# Fitting an antibody to a patch of mixed chemistry

How does an antibody hold a surface where oily side chains sit beside charges of both signs? That is the problem posed by our site on the bacterial UPF0102 protein IAD18_04675. Its strands mix leucine and isoleucine with arginines and acids, and polar groups that give up water generally need new partners.

Here is the target: MAKHNIFGKKGEEAAFEVLLKNGYLIRDRNWRCGKYEIDIVAEKNNRIIIVEVKTRKEHVPDISQVITRAKIRHLIAAGNAYLSFFRLSNEIQFDVILITGEDENDFTVEHIPDAFMAPLQTYGQSSNL

And here is our starting antibody Fv: VH: EVQLVESGGGLVKPGGSLKLSCTASGFTFSDYEMSWVRQTPEKRLEWVAFISHDGDNTYYPDTVKGRFTISRDNAENTLYLQMSSLKSEDTAIYYCARREARVFEYWGLGTTLTVSS VL: DIQMTQSPSSLSASLGGRVTITCKASQDIRNHVAWYQHKPGKGPRLLIHYASYLLPGIPSRFSGSGSGRDYSFSISNLEPEDVATYYCLQYEHLWSFGAGTKLELK

Backbone model:
Amino acid sequence: MAKHNIFGKKGEEAAFEVLLKNGYLIRDRNWRCGKYEIDIVAEKNNRIIIVEVKTRKEHVPDISQVITRAKIRHLIAAGNAYLSFFRLSNEIQFDVILITGEDENDFTVEHIPDAFMAPLQTYGQSSNL
Amino acid sequence: EVQLVESGGGLVKPGGSLKLSCTASGFTFSDYEMSWVRQTPEKRLEWVAFISHDGDNTYYPDTVKGRFTISRDNAENTLYLQMSSLKSEDTAIYYCARREARVFEYWGLGTTLTVSS
Amino acid sequence: DIQMTQSPSSLSASLGGRVTITCKASQDIRNHVAWYQHKPGKGPRLLIHYASYLLPGIPSRFSGSGSGRDYSFSISNLEPEDVATYYCLQYEHLWSFGAGTKLELK
Repeated sequence: MAKHNIFGKKGEEAAFEVLLKNGYLIRDRNWRCGKYEIDIVAEKNNRIIIVEVKTRKEHVPDISQVITRAKIRHLIAAGNAYLSFFRLSNEIQFDVILITGEDENDFTVEHIPDAFMAPLQTYGQSSNL
Repeated sequence: EVQLVESGGGLVKPGGSLKLSCTASGFTFSDYEMSWVRQTPEKRLEWVAFISHDGDNTYYPDTVKGRFTISRDNAENTLYLQMSSLKSEDTAIYYCARREARVFEYWGLGTTLTVSS
Repeated sequence: DIQMTQSPSSLSASLGGRVTITCKASQDIRNHVAWYQHKPGKGPRLLIHYASYLLPGIPSRFSGSGSGRDYSFSISNLEPEDVATYYCLQYEHLWSFGAGTKLELK
């Protein structure tokens, strides 16, 4: 979202509106700590949610085509850094928001809760049921 | 719907003690951090206690530290505030609050403590 | 401790009008400010968190803005139900409230 925001402010605000609609509260935006960077940190039901926002022109049915294994490992490390920085013992969850379309006037937003899991925190309850 | 119902307020003399309770319903109580927040007669709001979802971590401002103890019983969906060595400055309406994302998201209606001779 | 200086302490405004309340933090609070409405006999109601995000069900005539140390809360198109006391809360480091602003209608 911050790097290639061809959807402008409308796309940015639509991502937050989806999170708020789904009962999330926002903890931080664009959180940075050393090499770590998180697009959105949210909270719901005693879980800290690390949210990555991705943009695409075309719908991609496989999440593995949206986010690489290297990025997943980096986000897991960034999430653990967030928990350590704030001394949190919460369960952690990793979500993806996918914005698909051509421009700020023609896009859709998909919220993919619990898109991938950290090895040590894999038994969080799925809220996307 | 989320409901928080405080009870146990009353009139107490300086130096006295009182225990407040808050019964929670409409949500999974053991998933949430909880707090007590009070409103003074001057209409100021003050946070007075924090407790983690499992009860293992508690925090207090210096004004009440050592005199107030927050606790919870997750099996009974109940939050407590044990207050001792009460002072006239502790006179307030005490609210039970459910926390999320570091804010006080839902509040009860409050219970009134009056500390006077 | 982070101090929140809220102003004004009271306001009087006409129906349909607009009011603005400010809070100044003693240090950068990185948008960790919430705004509450409090009516007698009820618990405070959370309206806005993270400076500008309205909670579900809160009318869009309520708004929040600001950054750093300086934050504002506004109500447009004032209605009778808006008579209340309004508080800011910082939650960057622990929790501290502004002193409150009592809103009355003329």

H: and L: mark the antibody's heavy and light chains, each numbered sequentially, and target residues carry no prefix. Every structure and outcome here is computed, not measured. At each step, we compare a variant with the baseline, the best design so far.

## 1. H:Asn57

We begin in CDR-H2, swapping H:asparagine 57 to glutamine. The asparagine has no lasting contact with the target.

All told, this variant is predicted to bind more strongly, and it becomes the baseline. The glutamine just brushes Arg87. Its extra methylene may supply the reach, though so faint a contact is a thin explanation.

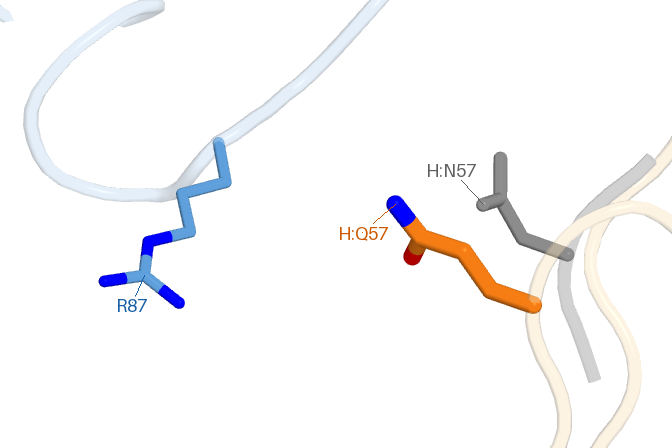
H:asparagine 57 to glutamine beside Arg87, with the old side chain gray, the new one orange and the target blue. Each close-up shows one of several predicted models, with close polar atoms joined by dashes; the text counts only contacts that most of the models share.

## 2. L:Arg30 and L:Tyr53

Now we swap L:arginine 30 to isoleucine and L:tyrosine 53 to phenylalanine. The arginine, in CDR-L1, grazes Asp28. The tyrosine, in CDR-L2, lies against Phe16, Leu20, Ile26 and Arg29, hydrogen-bonding to the last.

With these swaps, the modelled grip is about the same, so the baseline stays. Isoleucine finds no steady partner, while phenylalanine loses Arg29 but keeps the hydrophobic contacts. Perhaps the ring does much of the work here.

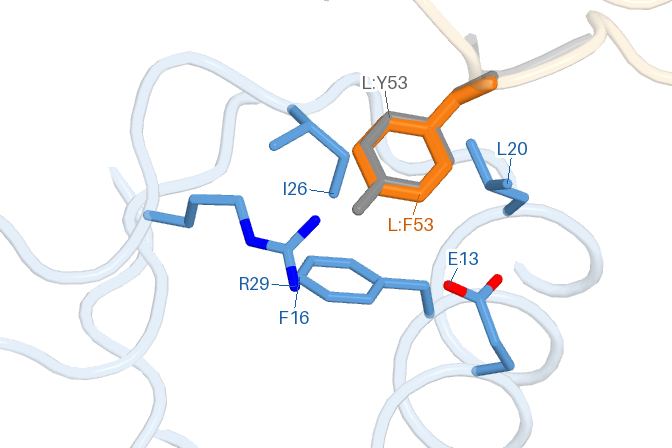
L:tyrosine 53 to phenylalanine, among Glu13, Phe16, Leu20, Ile26 and Arg29.

## 3. H:Glu100 and H:Arg102

In CDR-H3, we swap H:glutamate 100 to glutamine and H:arginine 102 to methionine. The glutamate rests against Leu25, Lys44 and the likewise negative Glu43, hydrogen-bonding to the backbone of Lys44 and Asn45. The arginine salt-bridges Asp28 and bonds to Arg27's backbone, near that residue's positive charge.

For predicted binding, the pair is beneficial, and we keep both. Glutamine retains the packing and the Asn45 bond, methionine leans on Arg27, and L:Arg30 now salt-bridges Asp28. Relief of like-charge repulsion is plausible, but we cannot divide the credit.

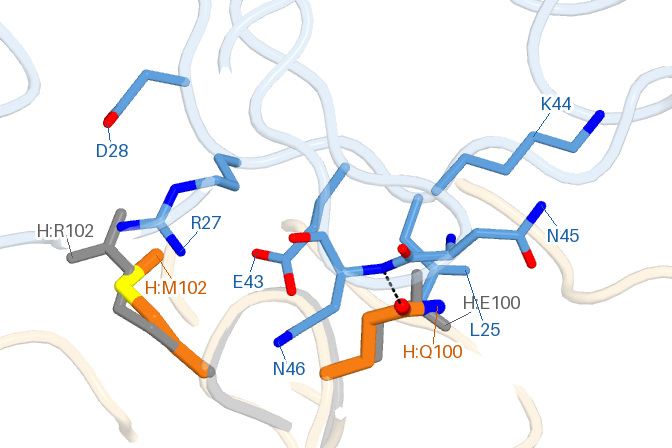
H:glutamate 100 to glutamine and H:arginine 102 to methionine, with Leu25, Arg27, Asp28, Glu43, Lys44 and Asn45.

## 4. L:Tyr50 and L:Tyr53

Next come L:tyrosine 50 to phenylalanine and L:tyrosine 53 to histidine. L:Tyr50, also in CDR-L2, runs along Ile26 through Arg29 and hydrogen-bonds to Arg29's backbone. L:Tyr53 covers Arg29 and the hydrophobic patch of Phe16, Leu20 and Ile26.

This variant is expected to engage the target far less strongly than the baseline, so we drop it. Both hydrogen bonds vanish, phenylalanine loses Arg27, and histidine keeps only Phe16 and Leu20. H:Ala101 also stops packing against Glu43. The combined loss of bonding and coverage probably matters.

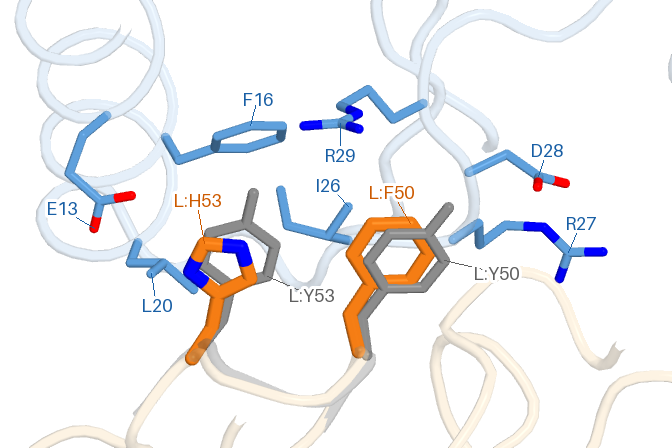
L:tyrosine 50 to phenylalanine and L:tyrosine 53 to histidine, facing Phe16, Leu20 and Ile26 through Arg29.

## 5. H:Val103 and L:Tyr53

We pair H:valine 103 to arginine with L:tyrosine 53 to phenylalanine. The CDR-H3 valine skims Leu25, and the tyrosine spans the hydrophobic patch and Arg29.

The predicted grip loosens sharply, and the baseline stands. No reliable bound arrangement emerges. Since phenylalanine is tolerated in step 2, suspicion falls on the bulky, charged arginine near Leu25, although it is not tested alone.

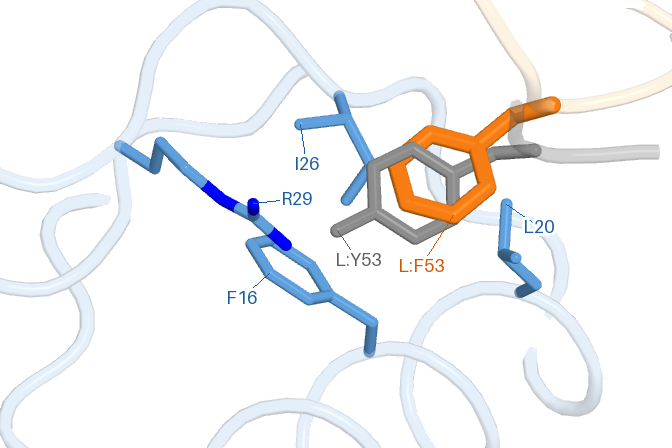
L:tyrosine 53 to phenylalanine, with Phe16, Leu20, Ile26 and Arg29.

## 6. H:His53

Back in CDR-H2, we swap H:histidine 53 to phenylalanine. The histidine only just reaches Ser89.

All told, the variant is computed to bind more weakly, and we set it aside. Phenylalanine settles against Asn46, but H:Asp31 loses its backbone hydrogen bond to that residue, and L:Tyr53 loses its packing against Arg29. In this setting, the new contact may not repay the disturbance.

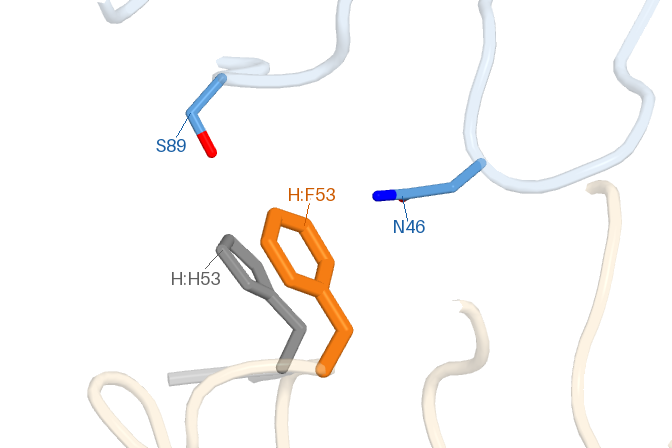
H:histidine 53 to phenylalanine, near Asn46 and Ser89.

## 7. H:Asp56 and H:Arg99

Consider H:aspartate 56 to serine in CDR-H2, with H:arginine 99 to glutamine in CDR-H3. Neither original residue touches the target consistently.

With these swaps, the binder is predicted to grip better, and both enter the baseline. Neither newcomer makes steady contact, H:Met102 eases off Arg27, and H:Glu33 now sits near the like-charged Glu43. These contacts do not explain the gain.

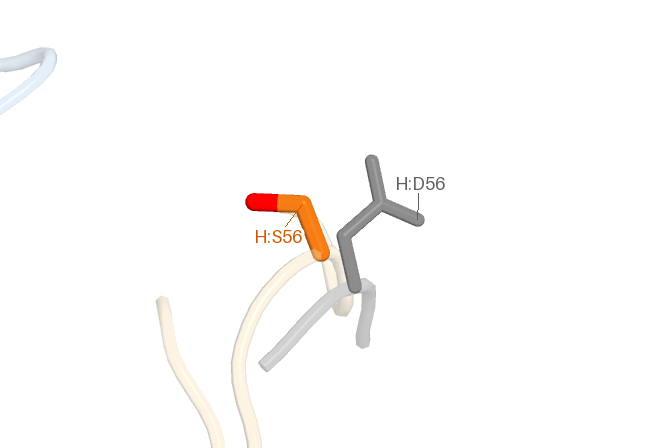
H:aspartate 56 to serine, with no target residue near enough to show.

## 8. H:Met102 and H:Glu105

Within CDR-H3, we swap H:methionine 102 to valine and H:glutamate 105 to glutamine. The old residues lightly touch Arg27 and Leu25, respectively.

For modelled binding, this pair is severely detrimental, and we keep neither. The antibody cannot be placed on the target with confidence. Beta-branched valine might distort the loop, but that is conjecture, and either swap could be responsible.

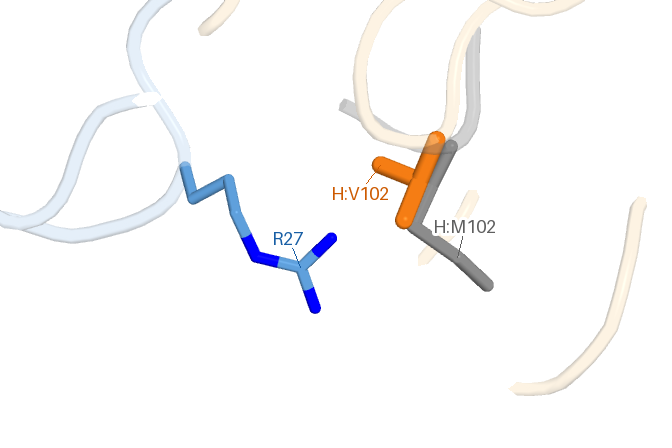
H:methionine 102 to valine near Arg27, overlaid on the baseline's pose.

## 9. H:Tyr32 and L:Leu54

Now take H:tyrosine 32 to leucine and L:leucine 54 to phenylalanine. The CDR-H1 tyrosine hydrogen-bonds to Asn45, while the CDR-L2 leucine brushes Leu20.

The variant is predicted to engage less strongly than the baseline, which we retain. H:Leu32 merely grazes Asn46, and L:Phe54 grazes Leu20. Although L:Pro56 gains contact with Leu20, H:Gln100 loses its packing against Leu25, Glu43 and Lys44. Possibly the tyrosine both holds Asn45 and braces CDR-H3.

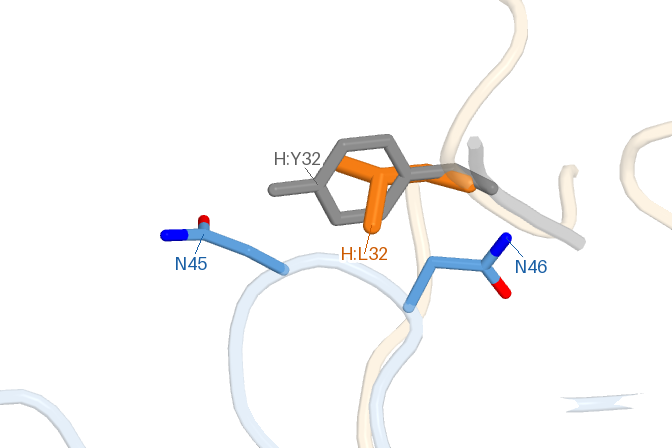
H:tyrosine 32 to leucine, beside Asn45 and Asn46.

## 10. L:Tyr50 and L:Tyr53

Here we swap L:tyrosine 50 to leucine and L:tyrosine 53 to methionine. Together, the tyrosines cover Phe16, Leu20 and Ile26 through Arg29, and each hydrogen-bonds to Arg29.

The computed grip loosens greatly, so the tyrosines stay. We have no trustworthy pose to inspect. Aliphatic chains presumably cannot replace the broad rings and their hydroxyls.

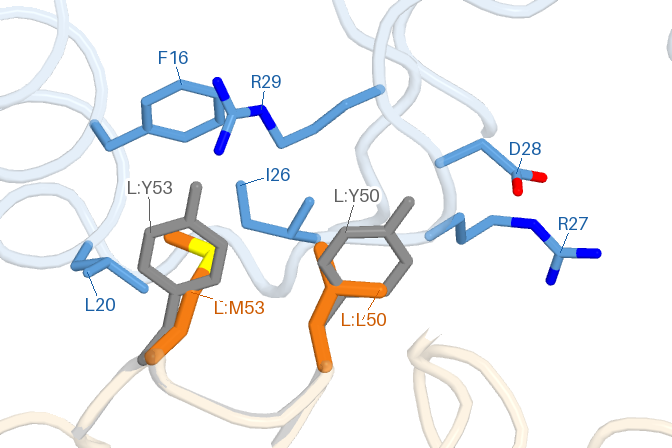
L:tyrosine 50 to leucine and L:tyrosine 53 to methionine, overlaid on the baseline's pose beside Phe16, Leu20 and Ile26 through Arg29.

## 11. H:Asp31 and H:Glu105

We swap H:aspartate 31 to phenylalanine and H:glutamate 105 to threonine. The CDR-H1 aspartate rests on Asn46 and bonds to it through its own backbone. The glutamate skims Leu25.

All told, this variant is expected to bind more strongly, and we adopt it. Phenylalanine lies across Asn45 and Asn46, while threonine still only skims Leu25. H:Gln100 trades its Lys44 packing and Asn45 bond for hydrogen bonds to the backbone of Gly23 and Glu43. Broader packing, the rearranged bonds or reduced negative charge could each contribute.

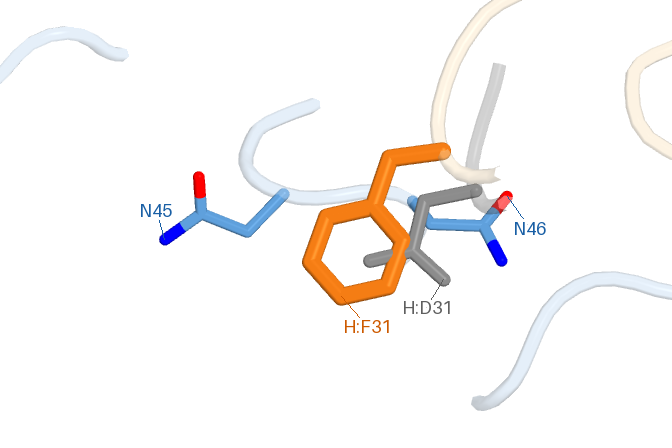
H:aspartate 31 to phenylalanine, with Asn45 and Asn46.

## 12. H:Gln100

What about H:glutamine 100 to tyrosine? The glutamine makes those backbone bonds while nestling against Leu25 and Glu43.

With tyrosine, the binder is predicted to grip far worse, so glutamine remains. The bound arrangement becomes uncertain. A large, rigid ring probably cannot fit this space or reproduce the amide's bonds.

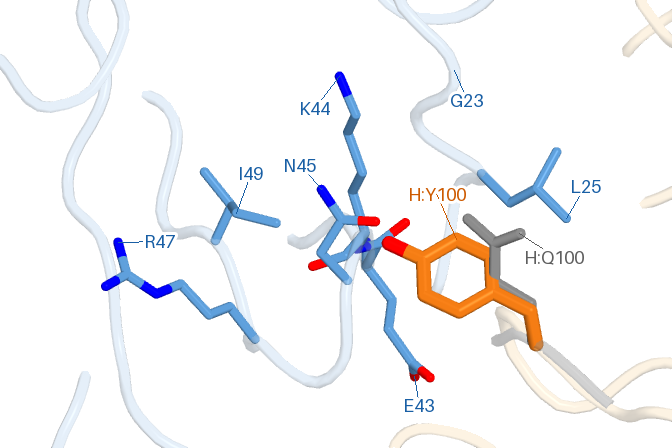
H:glutamine 100 to tyrosine, overlaid on the baseline's pose among Gly23, Leu25, Glu43, Lys44 and Asn45.

## 13. H:His53 and L:Leu94

We revisit H:histidine 53 to phenylalanine, adding L:leucine 94 to glycine. The histidine now rests on Asn46, and the CDR-L3 leucine has no stable target contact.

For predicted binding, the pair is neutral, leaving the baseline unchanged. Phenylalanine meets Asn46, Ser89 and Asn90, while glycine finds no partner. As in step 6, added contact brings no gain. The milder result could reflect the changed baseline or the glycine.

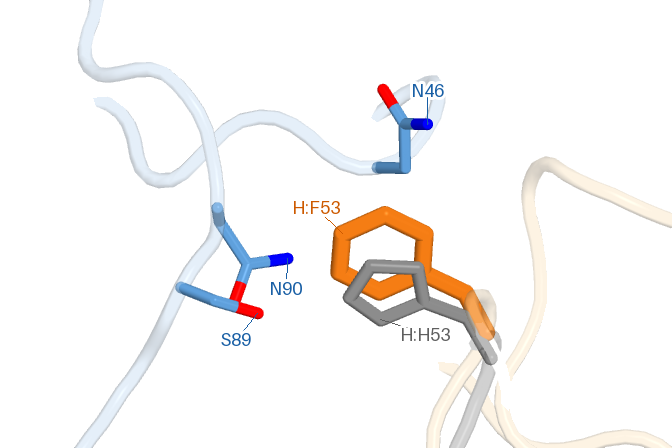
H:histidine 53 to phenylalanine, alongside Asn46, Ser89 and Asn90.

## 14. H:Glu33 and L:Arg30

We swap H:glutamate 33 to leucine and L:arginine 30 to leucine. The CDR-H1 glutamate lies near Glu43's negative charge, and the arginine salt-bridges Asp28.

The modelled grip loosens, and we discard the pair. Neither leucine holds a target contact, and packing is lost between H:His53 and Asn46 and between H:Gln100 and Glu43. These losses and the broken salt bridge may outweigh any relief of repulsion. In step 2, where replacing the arginine is tolerated, the baseline lacks that bridge.

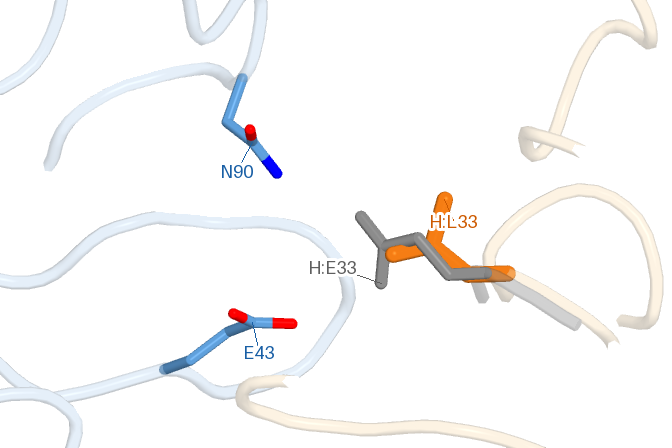
H:glutamate 33 to leucine, near Glu43 and Asn90.

## What this target wants

Our best design is the one from step 11: VH: EVQLVESGGGLVKPGGSLKLSCTASGFTFSFYEMSWVRQTPEKRLEWVAFISHDGSQTYYPDTVKGRFTISRDNAENTLYLQMSSLKSEDTAIYYCARQQAMVFTYWGLGTTLTVSS VL: DIQMTQSPSSLSASLGGRVTITCKASQDIRNHVAWYQHKPGKGPRLLIHYASYLLPGIPSRFSGSGSGRDYSFSISNLEPEDVATYYCLQYEHLWSFGAGTKLELK

It carries H:Phe31, H:Ser56, H:Gln57, H:Gln99, H:Gln100, H:Met102 and H:Thr105, with the light chain unchanged. Its interface is confidently modelled, and its predicted binding is far better than the starting design's.

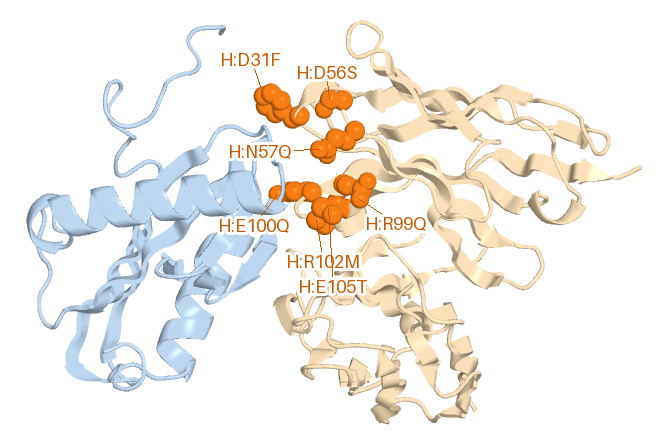
The final complex, with the target pale blue, the antibody pale orange and the changed side chains as orange spheres.

The predictions favor aromatic rings at L:Tyr50 and L:Tyr53, covering the hydrophobic patch and adjoining strand. L:His32 and L:His49, never varied here, hydrogen-bond to that strand's backbone, while L:Arg30 offers Asp28 a positive partner. On the heavy chain, the favored design sets a neutral amide at H:Gln100 and little H:Ala101 against Leu25 and Glu43, with the ring of H:Phe31 over Asn45 and Asn46.

Most swaps come in pairs, so individual lessons remain tentative. Still, the predictions argue against replacing both light-chain tyrosines or putting a bulky ring in place of H:Gln100, and they suggest caution in changing H:Tyr32, H:Met102 or H:Val103. They favor a less charged CDR-H3, flanked by aromatic packing and supported by hydrogen bonds to the target's backbone.